Sequence changes in a minibinder against a winged helix-turn-helix regulator

The starting design is an 81-residue minibinder whose first and third helices lie against a helical surface of its target, a winged helix-turn-helix transcriptional regulator from Microbacteriaceae. All structures and binding outcomes described here are computational estimates, and none has been measured.

Target sequence: MSDSQPISDADRQVWRSFLMMRRQLDRALEQRLQGDAGVSGADFEILTTLQASQDKQLRARELTELLGWEKSRVSHQVTRMEARGLVERKDCPTDLRGTWVALTAAGTAAVLTASLGHDDELRRRFFGVLDLDEKSTIGAASERIIDAVNPTACERADEILGESVTDAPARIAS

Starting binder sequence: SDEFEGMTAEELFELIQEYIREYAEAKGADKEVVEEILEGLSELKEKIERDKVEPNLTEEEREALLQYLDTAITHIERDAQ

The predicted pose of the binder on its target:
Amino acid sequence: MSDSQPISDADRQVWRSFLMMRRQLDRALEQRLQGDAGVSGADFEILTTLQASQDKQLRARELTELLGWEKSRVSHQVTRMEARGLVERKDCPTDLRGTWVALTAAGTAAVLTASLGHDDELRRRFFGVLDLDEKSTIGAASERIIDAVNPTACERADEILGESVTDAPARIAS
Amino acid sequence: SDEFEGMTAEELFELIQEYIREYAEAKGADKEVVEEILEGLSELKEKIERDKVEPNLTEEEREALLQYLDTAITHIERDAQ
């Protein structure tokens, strides 16, 4: 009913401030990732997604879906990271349709190292300038916005990470 | 005979993460605990450097663990100042 109203000057200023905040924060976070671990933001997104999985590996299709990137972008980034020794592709002998992307030891060291500085920057520049009510409000508002944009996002992520456990290659036997 | 005997690289990465969590909880409250944490990390680093950890580590795993340990120790030392 009211969706056709123009964006108010006040709302437009909120949006402009949000965009500027994102740009400045992203720049600081990217500089810290690069300085600490030599990884880009794109590297870090793949590394953290793999680290979040139970076996530190995901099928390439599942990785693509969790990231929300174009398939070719994921493929190119994984190839570059594989060349740097951060991840490796594994073929499943029993599933000809998929390739696994797994963290290497170097990739694990990179994501854990990068996460130290990344968390420090978040503490200093984002969480450290907010009170408890502001943090809670940002979290709740973010969830509402995600639901408006893609209402199945969280459910699908849970399915992939839970199904990754059930569909993962057999654990290394004794 | 060693407390690290038989640990996989994944378990050692998790152990280092545990030391870092203990530091975060002790920060600002108990300097003796922080010093113990740094000593534990340094001891682990020395044992990995001297190949005194169970021989299940590949060279790549050993290098990765040492890199992470160096970063963790430096991070805590600078932050605790």
């Amino acid at each position: 009913m009211s969706d056709s109203q123009p964006i108010s000057d006040a709302d437009r200023q909120v949006w402009r401030s949000f965009l500027m905040m994102r740009r400045q924060l992203d720049r600081a976070l990217e500089q810290r990732l690069q300085g600490d671990a030599g990884v880009s933001g794109a590297d870090f997104e793949i590394l953290t997604t793999l680290q979040a999985s139970q076996d530190k590996q995901l099928r390439a299709r599942e990785l693509t879906e969790l990231l929300g990137w174009e398939k070719s972008r994921v493929s190119h980034q994984v190839t570059r990271m594989e060349a740097r020794g951060l991840v490796e592709r594994k073929d499943c002998p029993t599933d000809l349709r998929g390739t696994w992307v797994a963290l290497t030891a170097a990739g694990t060291a990179a994501v854990l190292t990068a996460s130290l500085g990344h968390d420090d920057e978040l503490r200093r520049r984002f969480f450290g300038v907010l009170d408890l009510d502001e943090k809670s409000t940002i979290g709740a508002a973010s969830e509402r916005i995600i639901d408006a944009v893609n209402p199945t996002a969280c459910e699908r992520a849970d399915e992939i990470l839970g199904e990754s456990v059930t569909d993962a290659p057999a654990r290394i036997a004794s | 005979s060693d407390e690290f005997e038989g640990m996989t690289a994944e378990e050692l990465f998790e152990l280092i993460q545990e030391y870092i969590r203990e530091y975060a909880e002790a920060k600002g409250a108990d300097k003796e605990v922080v010093e113990e944490i740094l000593e534990g990390l340094s001891e682990l680093k020395e044992k990995i450097e001297r190949d005194k950890v169970e021989p299940n580590l590949t060279e790549e795993e050993r290098e990765a663990l040492l890199q992470y340990l160096d970063t963790a120790i430096t991070h805590i030392e600078r932050d605790a100042q």

The modelled interface is mostly nonpolar. From binder helix 1, Phe13 rests on target Thr108, Ala109 and Leu112, Gln17 on Leu112, and Ile20 on Leu116. From binder helix 3, Glu61 and Ala64 meet target Ala105, while Tyr68, Thr71 and His75 meet target Leu112, Thr113 and Leu116, respectively. Every mutation is made in the binder, and each variant is built on and compared with the working design, meaning the best so far.

(1) Tyr68Met replaces the ring that lies against target Leu112 with a flexible side chain. Predicted affinity is much lower. The binder shifts, Met68 touches target Leu112 and Thr113, and binder His75 gains a hydrogen bond to target Asp120. These additions apparently cannot make up for the loss of a flat, rigid packing surface.

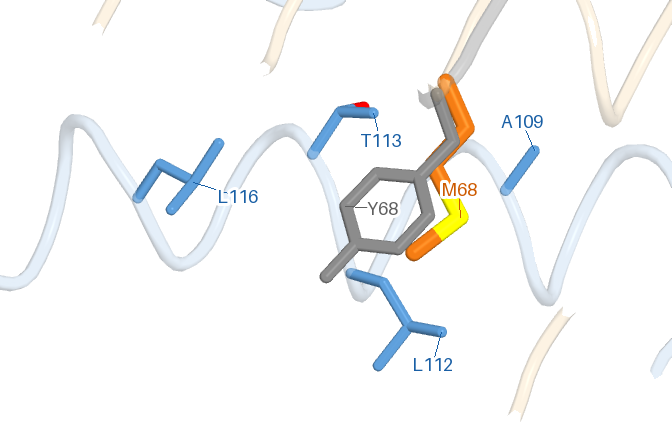
Tyr68Met is shown with the old side chain in gray, the new one in orange, and target Ala109, Leu112, Thr113 and Leu116 in blue. Dashes in these pictures mark polar contacts in a single prediction; the text follows the consensus of the predictions, so the two can differ.

(2) His75Ile puts a branched aliphatic group in place of the imidazole contacting target Leu116. The variant comes out far behind in the prediction. It has no reliable placement on the target, which suggests that hydrophobicity alone does not substitute for histidine's shape or polarity.

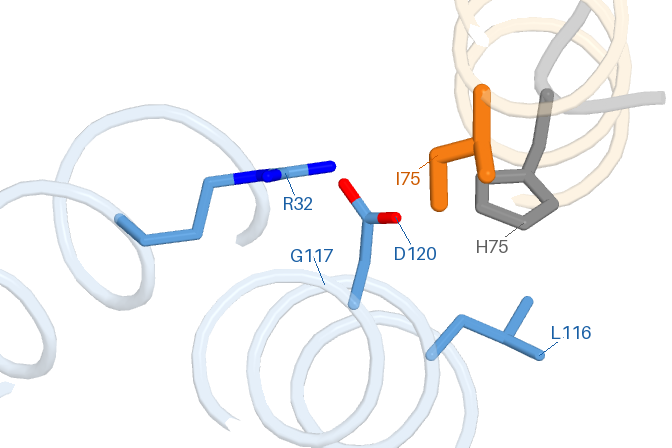
His75Ile is shown near target Arg32, Leu116, Gly117 and Asp120.

(3) Phe13Met removes the ring spanning target Thr108, Ala109 and Leu112. Predicted affinity decreases sharply. Met13 makes no lasting target contact, probably because a narrow, mobile chain covers this patch less well than a phenyl ring.

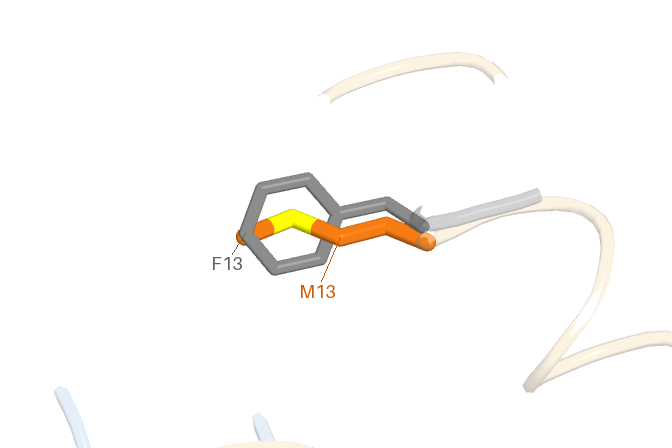
Phe13Met is shown with the old binder laid onto the new pose and no target residue close enough to draw.

(4) Phe13Ile/Tyr68Trp alters both aromatic residues touching target Leu112, shrinking one and enlarging the other. The pair is predicted to be severely damaging. No dependable binding pose emerges. Lost coverage at position 13 or crowding at 68 could each be responsible.

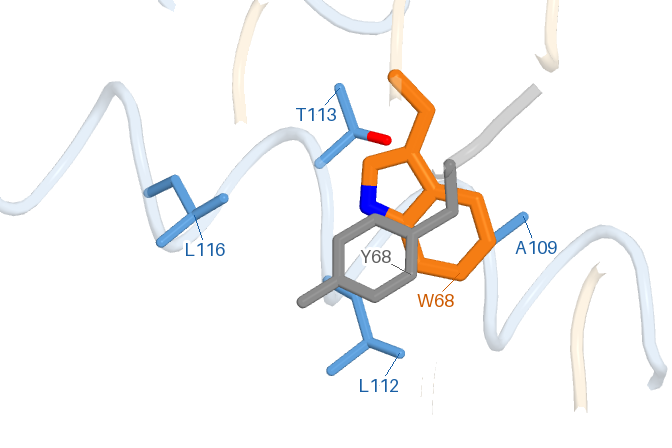
Tyr68Trp is shown with target Ala109, Leu112, Thr113 and Leu116.

(5) Ala64Trp/Tyr68Ile adds bulk where alanine meets target Ala105 and removes the ring beside target Leu112. Predicted affinity is far lower, and the binder's position becomes uncertain. Tryptophan may not fit where a methyl group sat, but its effect cannot be separated from that of Ile68.

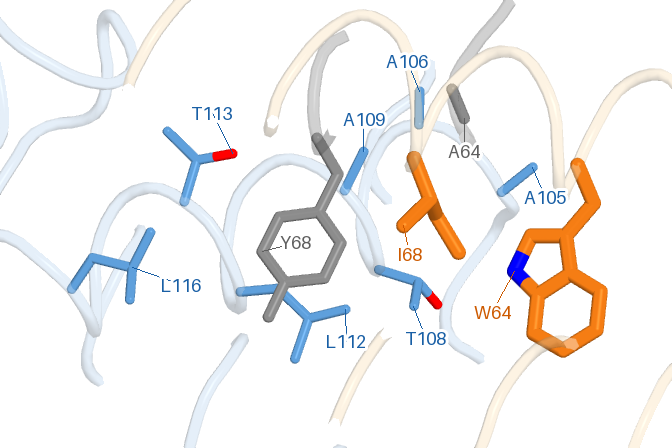
Ala64Trp/Tyr68Ile is shown along the target helix, including Ala105, Ala109, Leu112 and Leu116.

(6) Thr71Ile makes the side chain against target Thr113 larger and fully nonpolar. The mutation is predicted to be tolerated, with no clear gain, and is not retained. Ile71 still meets target Thr113 in a shifted pose, so the binder's hydroxyl appears dispensable.

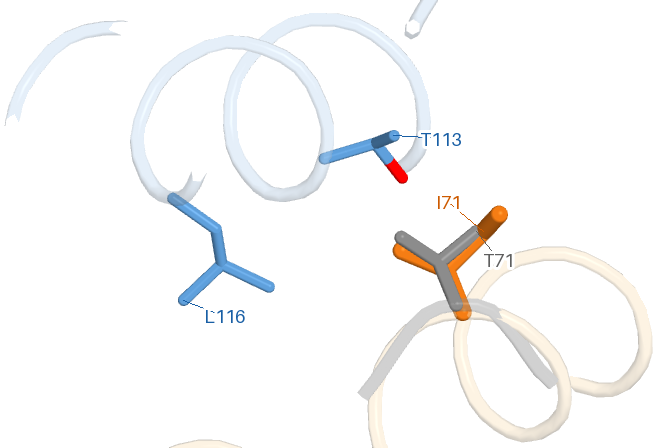
Thr71Ile is shown beside target Thr113 and Leu116.

(7) Ile20Leu/Ala72Arg changes an isoleucine that rests on target Leu116 and an alanine that only grazes it. Predicted affinity decreases greatly, and the complex has no well-defined arrangement. A long, charged arginine may be unsuitable beside this nonpolar surface, although the altered branching at position 20 could also contribute.

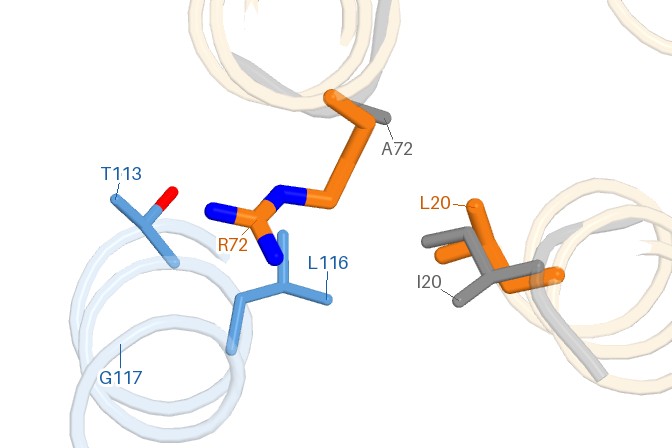
Ile20Leu/Ala72Arg is laid onto the earlier design's pose, with target Thr113, Leu116 and Gly117.

(8) Glu10Gln neutralizes a helix 1 residue that has no stable target contact. The variant comes out behind in the prediction. Gln10 likewise makes no persistent contact, so the contacts do not explain the decrease.

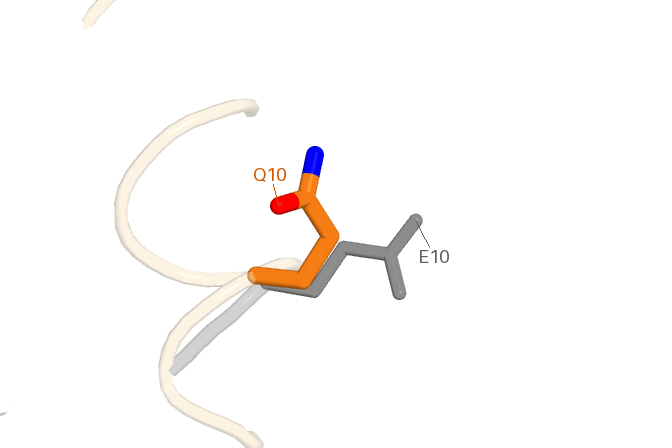
Glu10Gln is shown with the old binder laid onto the new pose and no target residue within drawing range.

(9) Phe13Tyr/Tyr68Leu adds a hydroxyl to the ring covering target Thr108, Ala109 and Leu112, and replaces the other ring on Leu112 with an aliphatic group. Predicted affinity is much lower. In the altered pose, Tyr13 sits on target Ala105 and Ala109, and Leu68 only brushes Ala109 and Thr113. Neither now holds target Leu112, a plausible reason for the loss.

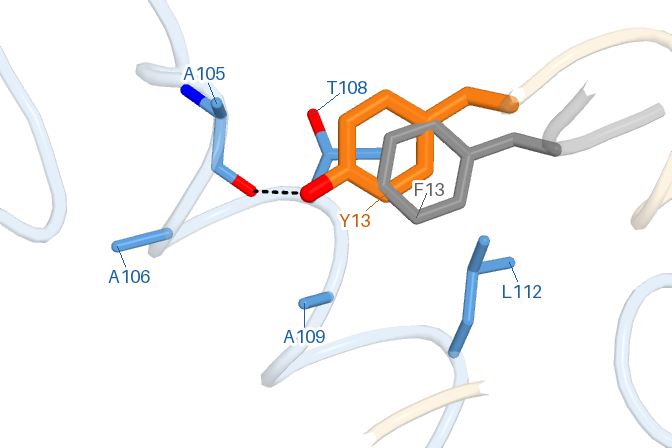
Phe13Tyr is shown with target Ala105, Ala106, Thr108, Ala109 and Leu112.

(10) Glu10Tyr/His75Ile replaces a glutamate without a steady partner and the histidine on target Leu116. The combination is predicted to be strongly damaging. The binder moves, Tyr10 remains unengaged, and Ile75 touches target Leu116 and Asp120. Binder Arg78 also approaches target Arg32, so repulsion may add to the cost already seen for His75Ile alone.

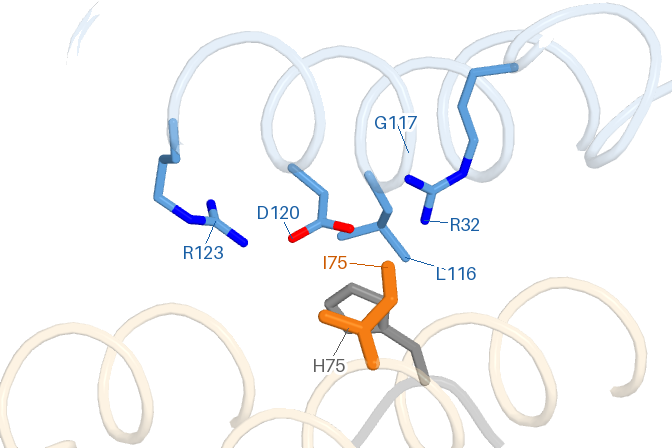
His75Ile is shown among target Arg32, Leu116, Gly117, Asp120 and Arg123.

(11) His75Gln keeps a polar side chain at the contact with target Leu116 but removes the ring. Predicted affinity decreases steeply. Gln75 only skims target Gln51, Leu112, Ser115 and Asp119, while binder Gln17 reaches target Thr113 and binder Gln67 hydrogen-bonds to target Arg123. Both polar and nonpolar replacements fare poorly, suggesting that the imidazole's fit against target Leu116 matters.

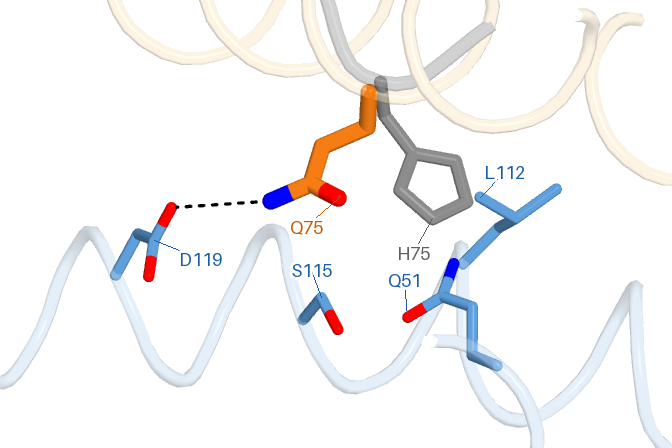
His75Gln is shown with the old binder laid onto the new pose, near target Gln51, Leu112, Ser115 and Asp119.

(12) Glu61Phe exchanges the acidic residue beside target Ala105 for an aromatic one. The prediction puts this variant far behind. Phe61 keeps that contact and adds target Ala173, near the chain's end, as the pose shifts. The ring may draw the binder away from a better fit on the helix.

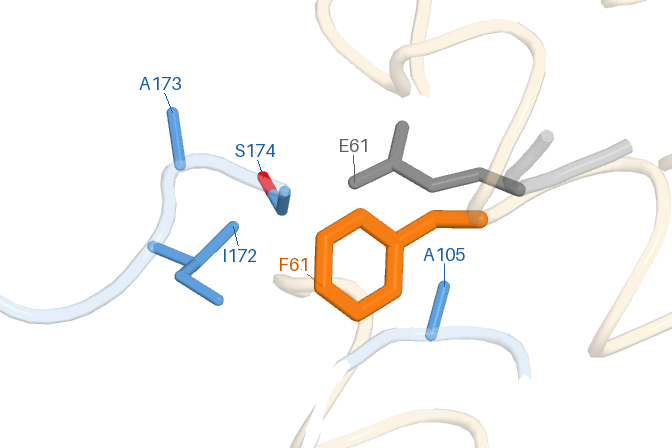
Glu61Phe is shown with target Ala105, Ile172, Ala173 and Ser174.

(13) Ala9Leu/Tyr68Phe enlarges a residue with no consistent target contact and removes the hydroxyl from the ring on target Leu112. Predicted affinity increases, and this variant becomes the working design. The pose adjusts so that Phe68 contacts both target Leu112 and Thr113, while Leu9 lightly touches Ala105. A fully nonpolar ring may seat better on this surface, but neither mutation is tested alone, so the gain belongs to the pair.

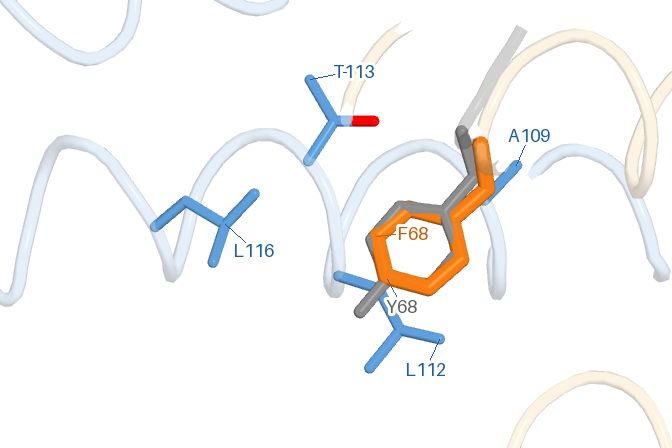
Tyr68Phe is shown against target Ala109, Leu112, Thr113 and Leu116.

(14) Glu25Lys reverses the charge of a helix 1 residue that does not steadily engage the target. Predicted affinity is essentially unchanged, and the working design keeps Glu25. Lys25 also finds no partner, consistent with a position outside the interface.

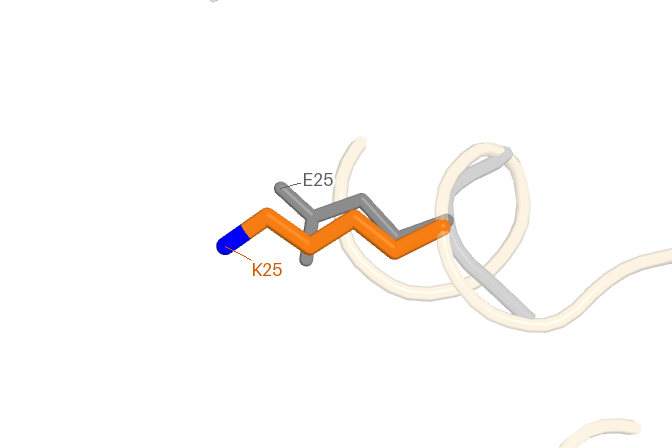
Glu25Lys is shown with no target residue near enough to draw.

(15) Ile20Leu/Phe68Asp changes the branching against target Leu116 and substitutes a carboxylate for the ring on target Leu112 and Thr113. Predicted affinity is far lower, with no trustworthy pose. Burying a charge in place of the ring is probably costly, although Ile20Leu, also present in variant 7, may share the blame.

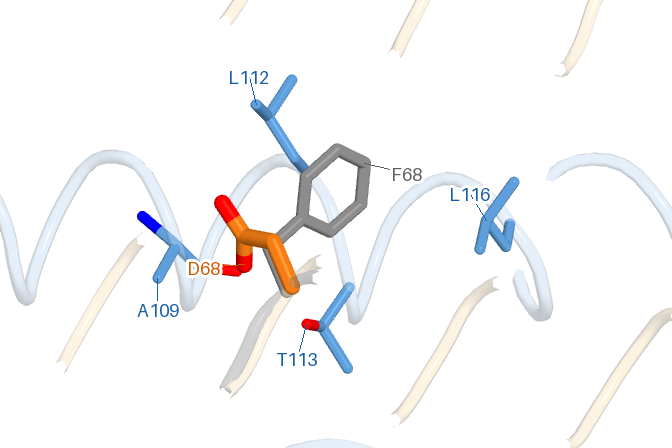
Phe68Asp is shown with the variant laid onto the earlier design's pose, beside target Ala109, Leu112, Thr113 and Leu116.

(16) Ile20Trp introduces a large indole at the contact with target Leu116. It is predicted to be highly damaging. Trp20 still reaches Leu116, but the binder shifts and its Phe68 loses target Thr113. Extra bulk at one site thus seems to disturb packing at another.

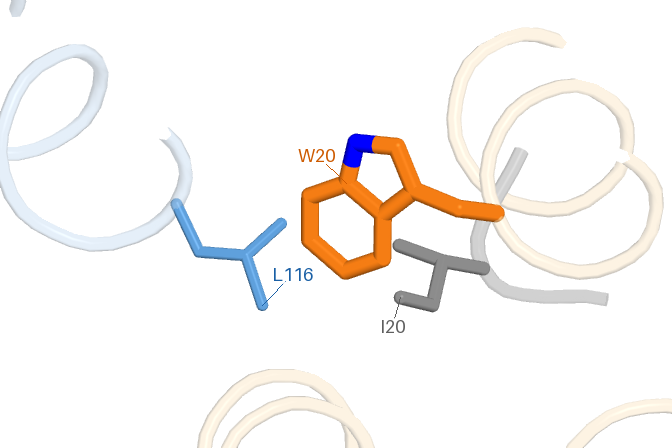
Ile20Trp is shown next to target Leu116.

(17) Glu10Gln/Glu61Asp neutralizes Glu10, which in the current working design forms a salt bridge with target Lys56, and shortens the side chain on target Ala105. The variant comes out about level in the prediction and is not carried forward. Gln10 rests against target Lys56, Asp61 scarcely reaches Ala105, and Phe68 gains Ala109. Small gains and losses may cancel. The contrast with variant 8 suggests that the effect of Glu10Gln depends on its context.

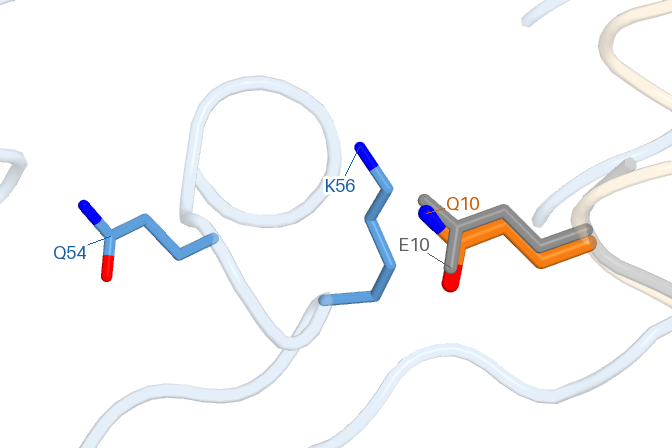
Glu10Gln is shown with target Gln54 and Lys56.

(18) Thr71Ala trims the side chain facing target Thr113 to a methyl group. Predicted affinity is higher, and the mutation joins the working design. Ala71 keeps that contact, binder Phe68 extends to target Ala109, and binder Glu61 leaves target Ala105. Because isoleucine was neutral here in the starting design, the benefit more likely reflects alanine's small size or helix preference than removal of the hydroxyl.

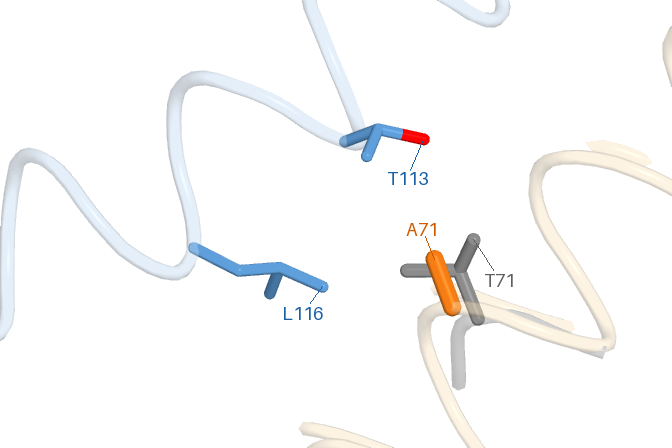
Thr71Ala is shown facing target Thr113 and Leu116.

The best design overall carries Ala9Leu/Tyr68Phe/Thr71Ala. Its predicted affinity is much higher than that of the starting design, and its interface is modelled with confidence.

Final binder sequence: SDEFEGMTLEELFELIQEYIREYAEAKGADKEVVEEILEGLSELKEKIERDKVEPNLTEEEREALLQFLDAAITHIERDAQ

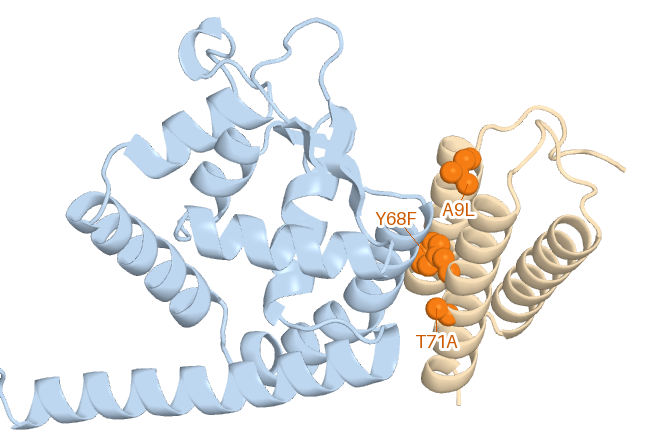
The final complex is shown with the target in pale blue, the binder in pale orange, and binder Leu9, Phe68 and Ala71 as orange spheres.

For this target, the predictions favor close, largely nonpolar packing along the helix from Ala105 to Leu116. Two binder phenylalanines form the center, with Phe13 on target Thr108, Ala109 and Leu112, and Phe68 on target Ala109, Leu112 and Thr113. The advantage of Phe68 over tyrosine is seen only together with Leu9. Binder Gln17 also covers target Leu112, though no alternative is tested. Against target Leu116, the preferred binder residues are a medium-sized isoleucine at 20 and a histidine at 75. Small alanines suit binder positions 64 and 71, opposite target Ala105 and Thr113, with the more direct evidence at 71.

The predictions disfavor removing the rings at binder positions 13, 68 or 75, and adding large aromatic groups at 20 or 61. Tryptophan at 64 or 68, tyrosine at 13, and charge at 68 or 72 also look unfavorable, but are seen only in paired mutations. New hydrogen bonds or peripheral contacts are not expected to compensate for a poorer fit around target Leu112 and Leu116.